Interviewer: An aspartate sits in a loop of our target, a bacterial antibiotic biosynthesis monooxygenase, offering a negative charge beside a run of leucines, valines and prolines.

The target sequence: MTDNVYWVLVANVNEGKQEALRKLASKFVAQTQSELRALAYEWSFSDDASRLHIYERYTDSEAALAHLAKVGPVLGELLALVTPVRLDCYGRVSDAFRDATKDLPMVYYTQFDGFTR

The starting nanobody: QVQLQESGGGLVQAGGSLRLSCAASGISSTPSMVAWYRQTPGKQRERIAIIMRTPYIYYVDSVKGRFTISRDDAKNTMYLQMNSLIPEDTAVYYCNLNIREGYYFADFWGRGTQVTVSS

The two are predicted to dock like this:
């Protein structure tokens, strides 16, 4: 079992916004690379590019909260291009994390078996 | 089951105002997301405003400053206040909700209401 916190953001790409979204993703990826406690930050399209998945993995709840605080001010740029559907969140999240994410469309899962290297 | 009913559309002169309402019935939880879309003939449906539960609101540039999205969760109703209307705002307006259903989040759409802005 690990203290890692990770999620997939699922969103629909707004009509005609795929190119703008690629540009925005490059900006967020570059910005997030400076966070040493961000272990994965991967933006993926469905085959027809109508759907966006963002896989994000952090060392623990504190690292995840730090990322959310950093991207919060610019989240409006993402909302210009996509319509969120849900976030599927994994890990033994802290109470502070649950409180900070309570108004997001987030479903929490707790690992019962498995490993992470 | 879940039903969305838009109202408040109609004919209005340029410079006028309208308030659209979307009443939701059959919902079991507070929507995680509320949005207004519009569609003109021959064009794709465009999301013009979105409000998350808190604190995130976004408007497309063409309506920013003129339109206000709001929600009254106690009444399961959402609103679009449209001020300073111009002929380019003529469209069918749809409300859209994202609602938690157990472990799922499902999108629901209204049937639309026509807004016509005359010059």
């Amino acid at each position: 079992m690990t203290d890692n916190v990770y999620w997939v953001l699922v969103a629909n790409v707004n009509e005609g916004k795929q190119e703008a979204l690629r540009k925005l993703a490059s900006k967020f990826v570059a910005q997030t690379q400076s966070e040493l406690r961000a272990l994965a930050y991967e933006w993926s399209f469905s085959d027809d590019a109508s759907r966006l998945h963002i896989y994000e993995r952090y060392t623990d709840s504190e690292a995840a909260l730090a990322h959310l605080a950093k991207v919060g001010p610019v989240l409006g740029e993402l909302l210009a291009l996509v319509t969120p559907v849900r976030l599927d969140c994994y890990g033994r999240v802290s109470d502070a994390f649950r409180d900070a994410t309570k108004d997001l469309p987030m479903v929490y899962y707790t690992q019962f078996d498995g490993f992470t290297r | 089951q879940v039903q969305l009913q838009e109202s408040g559309g109609g004919l209005v002169q340029a410079g006028g105002s309208l308030r659209l309402s979307c009443a939701a019935s059959g919902i079991s939880s507070t929507p995680s997301m509320v949005a207004w879309y519009r569609q003109t003939p021959g064009k794709q449906r465009e999301r013009i405003a979105i409000i998350m539960r808190t604190p995130y609101i976004y408007y497309v540039d063409s309506v920013k400053g003129r339109f206000t999205i709001s929600r009254d969760d106690a009444k399961n109703t959402m609103y679009l206040q449209m001020n300073s209307l111009i002929p380019e705002d003529t469209a069918v307006y749809y409300c859209n909700l994202n609602i938690r259903e157990g472990y799922y989040f499902a999108d629901f759409w209204g049937r639309g209401t026509q807004v016509t802005v005359s010059s």

How do they meet?

Designer: Every structure and outcome here is computed, and nothing is measured. Numbering runs sequentially along each chain, not by an antibody scheme. That aspartate, D103, forms a salt bridge with binder R53 in CDR2, a loop that also reaches target L75, L79, A80 and P84. Framework R47 hydrogen-bonds to target T83 and the backbone of L79 and V82. In CDR3, R100 bonds to the backbone of target M106, while F105 rests against target R86, P105 and V107.

Interviewer: What does M52→Y do in CDR2?

Designer: It ranks far worse than the start. Binder M52 lies against target P84, and with tyrosine there is no reliable predicted pose. A rigid ring may not fit where flexible methionine does.

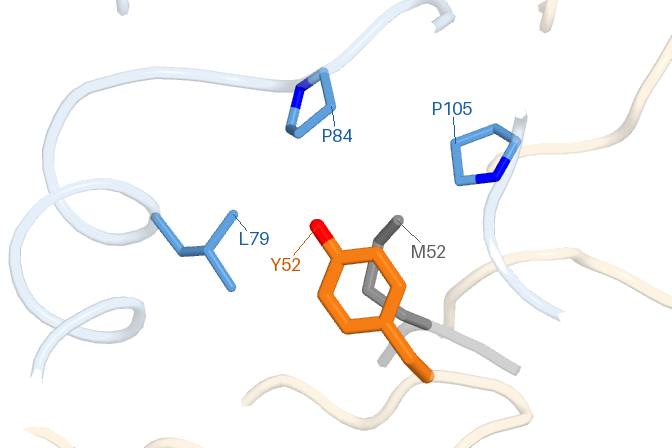
M52→Y near target L79, P84 and P105, with the old side chain gray, the new one orange and target residues blue. Throughout, dashed lines are the polar contacts of just the one model drawn; the text counts only contacts that most of the models share.

Interviewer: And N98→L, in CDR3?

Designer: It scores about level, so asparagine stays. Leucine settles against target V85 and P105, which asparagine only grazes. Binder M52 gains target L79 while framework Q44 loses target E15, with no net benefit.

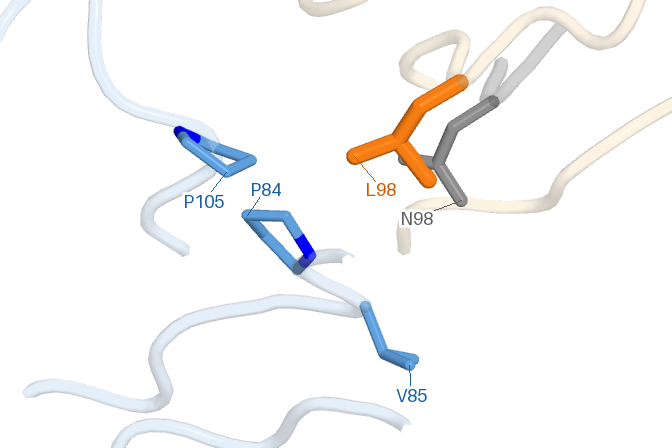
N98→L beside target P84, V85 and P105.

Interviewer: What about N98→F?

Designer: That is predicted to destabilize the complex greatly. The ring meets target T83 instead of V85 and P105, and binder M33 picks up target P84. Its bulk may force a poorer arrangement.

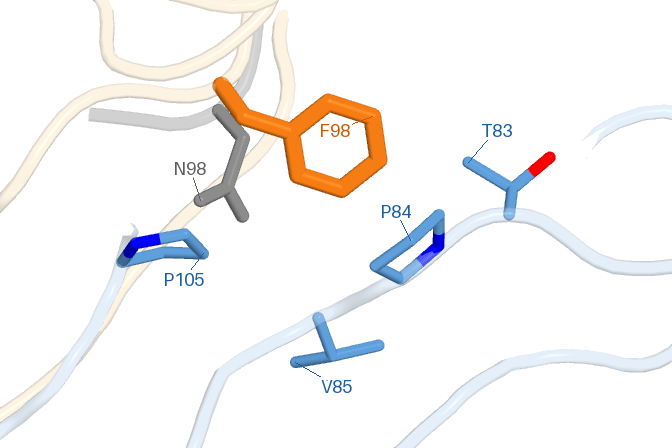
N98→F with target T83, P84, V85 and P105.

Interviewer: How does P55→R fare in CDR2?

Designer: It ranks better and becomes the incumbent, the design to beat. Neither residue holds a steady target contact, but binder T54 gains target L104 and binder Y56 gains target L79. Replacing proline may let the loop settle more comfortably.

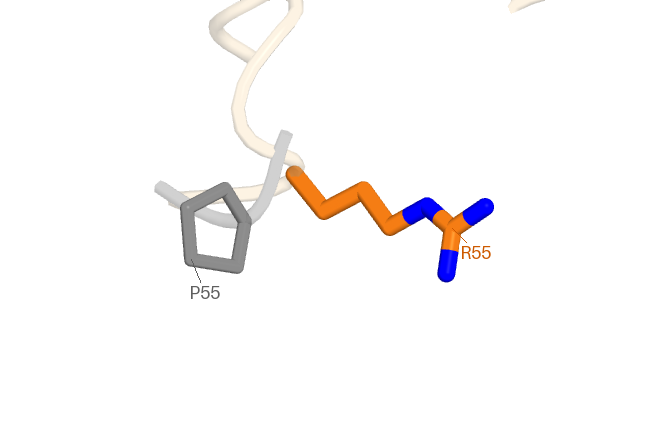
P55→R, with no target residue close enough to draw.

Interviewer: On that background, R53→Y?

Designer: This mutation is expected to hurt. Tyrosine lies along target D103, L104 and P105 but gives up the salt bridge, and binder S32 and T54 lose their hold on that loop. The ring's packing apparently fails to compensate.

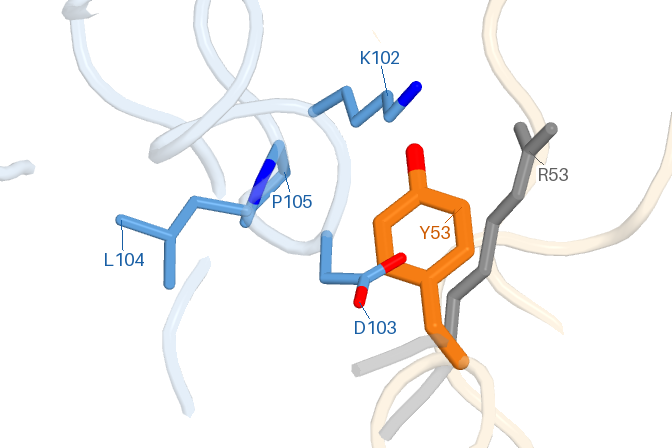
R53→Y beside target K102, D103, L104 and P105.

Interviewer: What happens with Y103→T in the binder's CDR3?

Designer: The ranking hardly moves, and tyrosine is retained. It leans on target V107, which the shorter threonine only brushes, so that contact seems to contribute little.

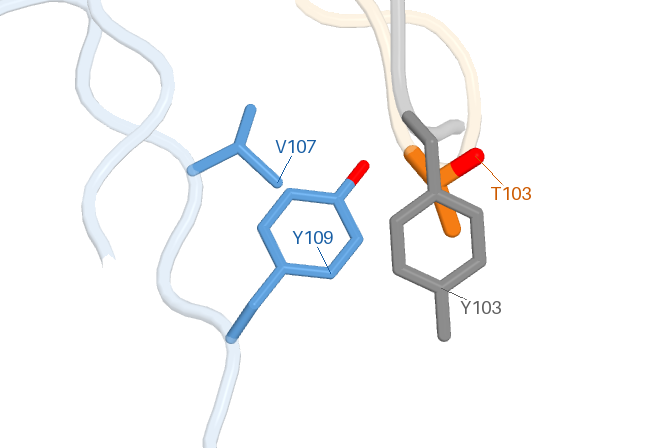
Y103→T near target V107 and Y109.

Interviewer: Suppose a side chain goes entirely, with R53→G?

Designer: The variant roughly ties with the incumbent, which stays. A backbone-to-backbone hydrogen bond with target D103 replaces the salt bridge. Binder M33 gains target P84 and V85, and binder M52 gains target L104, while the contacts that arrived with P55→R disappear. The gains may offset the losses.

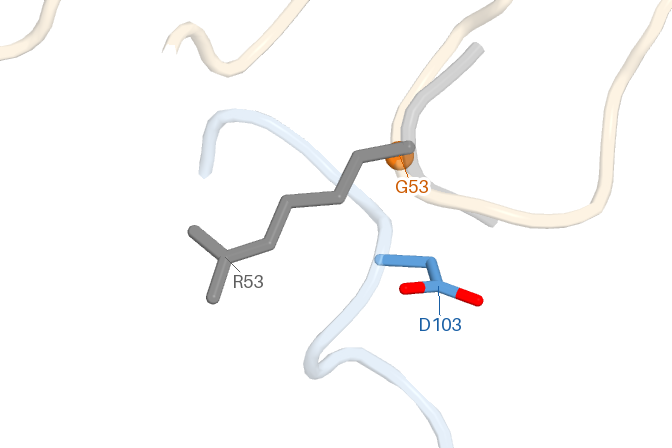
R53→G facing target D103.

Interviewer: And Y58→T, further along CDR2?

Designer: It makes little predicted difference and is not kept. Threonine touches target L79 and A80 as tyrosine does, and binder I50 and M52 now reach L79 too. The ring looks dispensable against this helix.

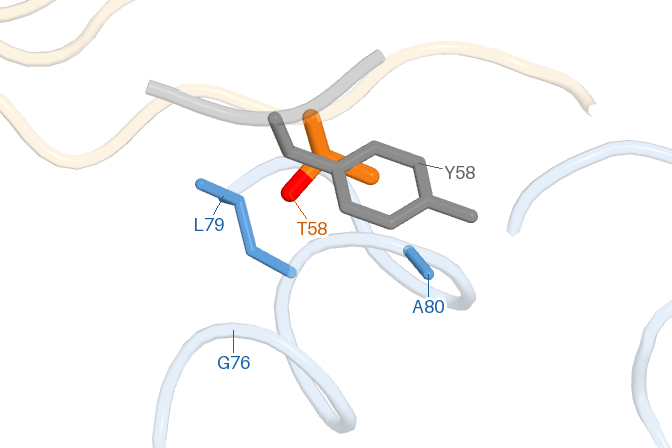
Y58→T with target G76, L79 and A80.

Interviewer: What comes of I50→F, also in CDR2?

Designer: It scores far below the incumbent. Isoleucine only skims target T83, yet phenylalanine leaves the binder without a dependable pose. There may be too little room for a ring.

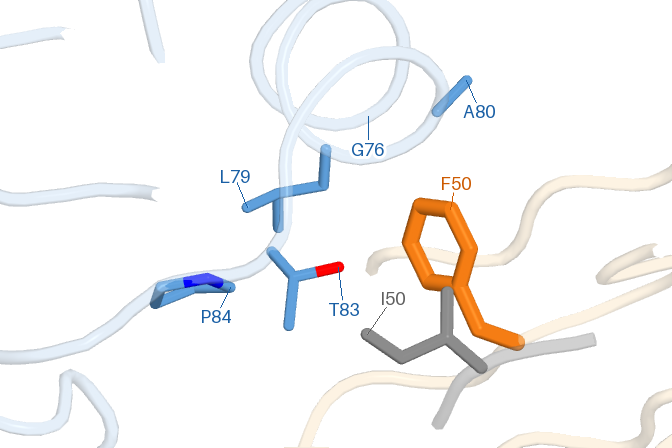
I50→F among target G76, L79, A80, T83 and P84.

Interviewer: Over in CDR1, M33→L?

Designer: That ranks worse. Methionine's faint touch on target T83 gives way to leucine packing against P84, while binder T54 loses target L104. The branched side chain might disturb the neighboring loop.

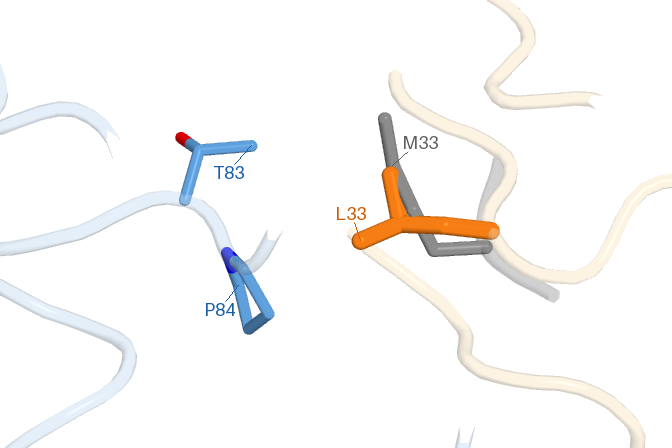
M33→L next to target T83 and P84.

Interviewer: How about Y56→T in CDR2?

Designer: It is predicted to stabilize the complex and is carried forward with R55. Tyrosine spans target L75, G76 and L79. Threonine keeps only L79, but binder I50 and M52 join it there. A smaller residue plausibly lets the loop close around that leucine, though the same added contacts bring no benefit with Y58→T.

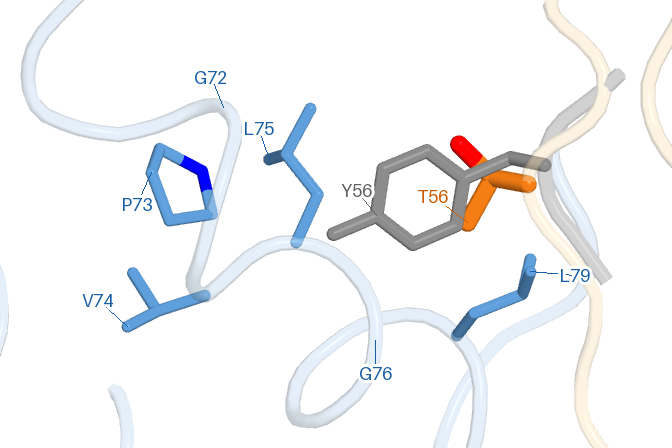
Y56→T alongside target G72, P73, V74, L75, G76 and L79.

Interviewer: Where does N98→V land?

Designer: It scores below the new incumbent. Valine keeps a marginal contact with target V85 and loses P105, while binder M33 settles onto target T83. Since leucine is tolerated, branching close to the backbone may be the problem.

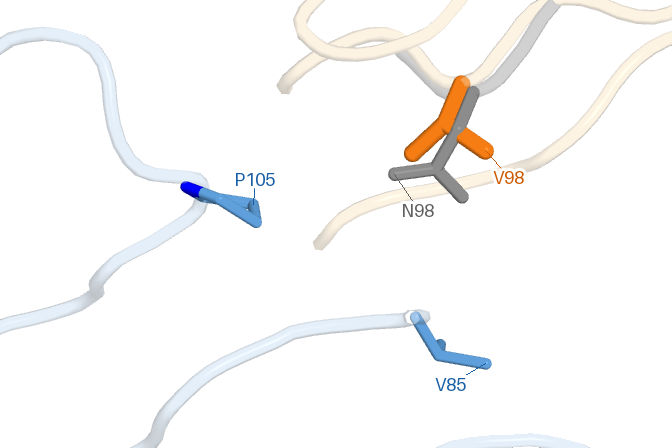
N98→V near target V85 and P105.

Interviewer: And M33→Q?

Designer: It ranks about the same, so methionine remains. Where methionine grazes target T83, glutamine rests on P84 and hydrogen-bonds to its backbone. That bond may only repay the cost of taking an amide out of water.

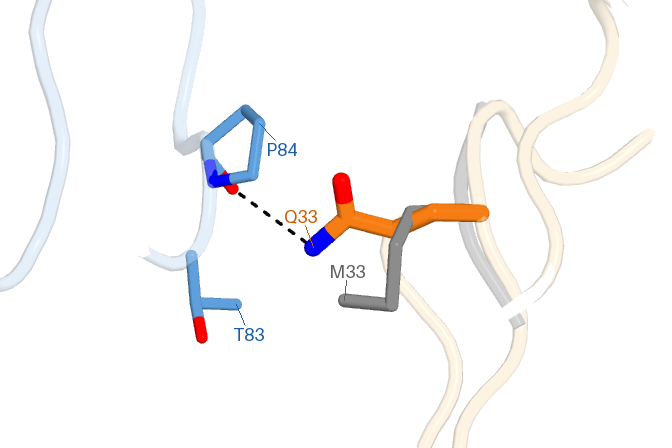
M33→Q beside target T83 and P84.

Interviewer: What does Y58→N bring?

Designer: It is expected to help, and it joins the incumbent. Asparagine meets target L79 and A80 just as tyrosine does, so the contacts don't explain the gain. Threonine is neutral here on an earlier background, so small size alone may not suffice.

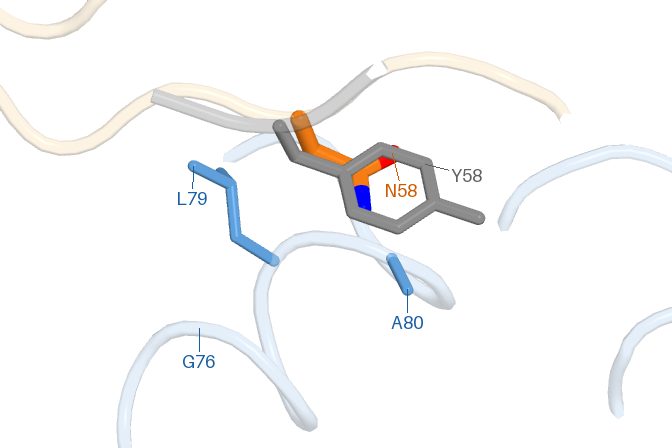
Y58→N with target G76, L79 and A80.

Interviewer: Staying in CDR2, T54→R?

Designer: That variant ranks far worse. Threonine sits against target D103 and L104, whereas arginine makes a salt bridge with D103 and lets go of L104. Binder N98 gains a hydrogen bond to the backbone of target V85, but binder M52 loses target P84. The new polar contacts seem to cost more valuable packing.

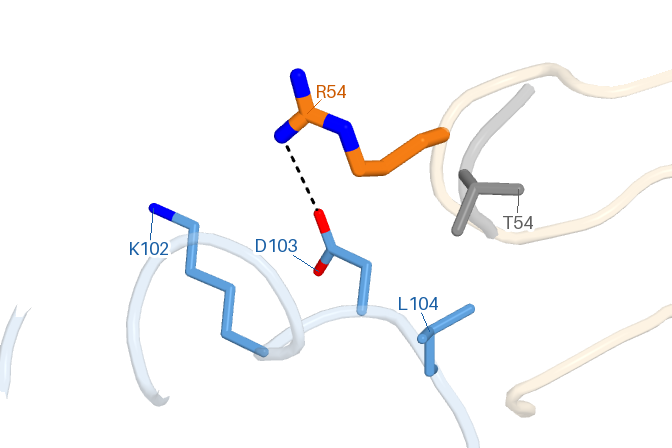
T54→R near target K102, D103 and L104.

Interviewer: What does R53→G do on the present incumbent?

Designer: Here it is expected to hurt badly. The salt bridge goes, and glycine scarcely reaches target D103, without the earlier backbone hydrogen bond. Binder M33 gains target P84, V85 and P105 to no avail. With Y56→T + Y58→N in place, the loop may no longer adjust to compensate.

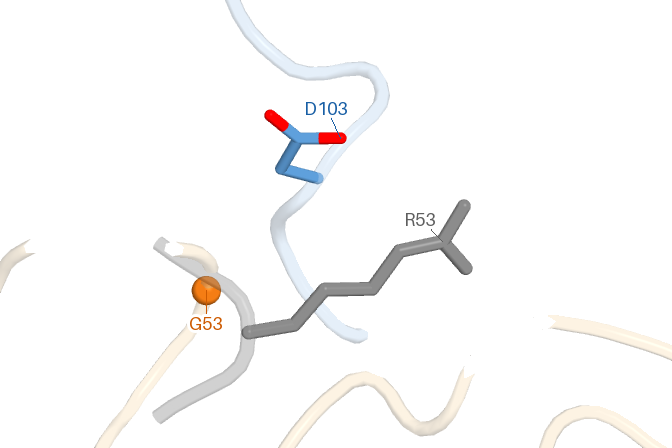
R53→G opposite target D103.

Interviewer: And N98→L on this background?

Designer: It again scores about even and is left out. Asparagine now brushes only target V85. Leucine presses on P105, but binder F105 loses target R86, which looks like an even trade.

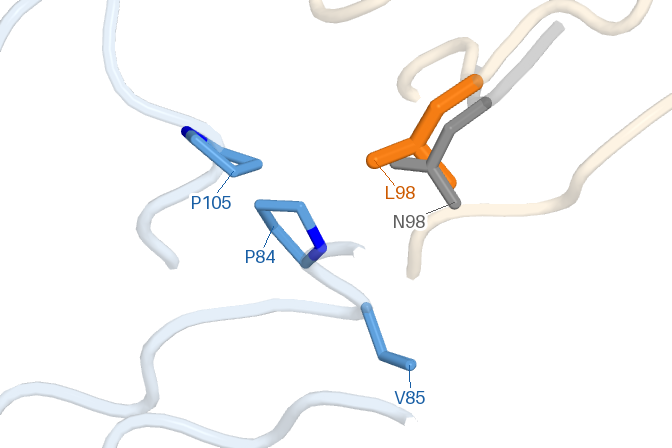
N98→L with target P84, V85 and P105.

Interviewer: What about I50→V?

Designer: It is predicted to destabilize the complex severely. Both side chains contact target L79, so the contacts leave the drop unexplained. With phenylalanine also faring badly, I infer a close fit in which even one methyl group matters.

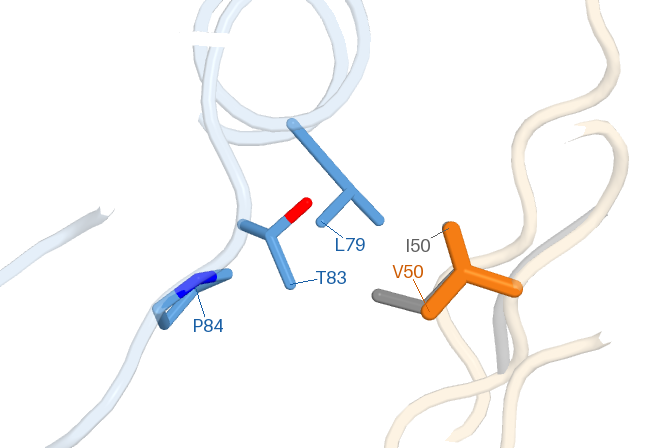
I50→V beside target L79, T83 and P84.

Interviewer: Which design comes out best overall?

Designer: The one carrying P55→R + Y56→T + Y58→N, all in CDR2. It ranks far better than the start, and its interface is predicted with confidence.

Its sequence: QVQLQESGGGLVQAGGSLRLSCAASGISSTPSMVAWYRQTPGKQRERIAIIMRTRTINYVDSVKGRFTISRDDAKNTMYLQMNSLIPEDTAVYYCNLNIREGYYFADFWGRGTQVTVSS

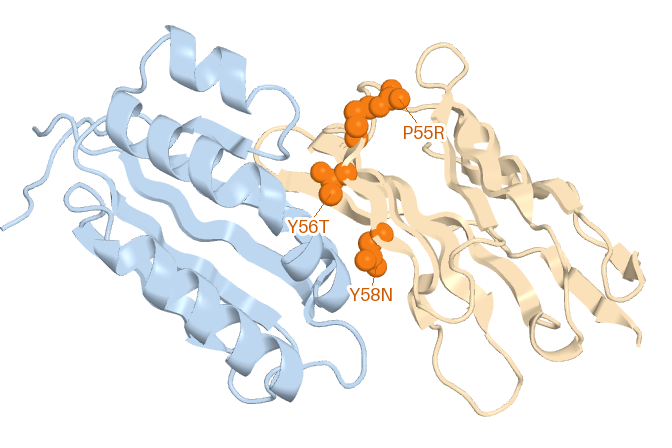
The whole final complex, with the target pale blue, the binder pale orange and the side chains that differ from the start as orange spheres.

Interviewer: So what does this target want from a binder?

Designer: The predictions favor a closely fitted CDR2 around target L79 and P84: isoleucine at binder position 50, flexible methionine at 52, and compact threonine and asparagine at 56 and 58. At the target's D103 and L104, they favor arginine at binder position 53 for the salt bridge and threonine at 54 for packing, with arginine preferred to proline at 55. Binder R47 and R100 supply hydrogen bonds, and S32 and F105 cover target P105, although no variant tests those residues.

The predictions argue against aromatic rings at binder positions 50, 52, 53 and 98, valine at 50 or 98, leucine at 33 and arginine at 54. Glycine at 53 is tolerated on one background and costly on another, so a neutral mutation needs checking again once its neighbors change. Overall, they favor preserving the fit around target L79, P84 and the D103 loop over simply adding contacts.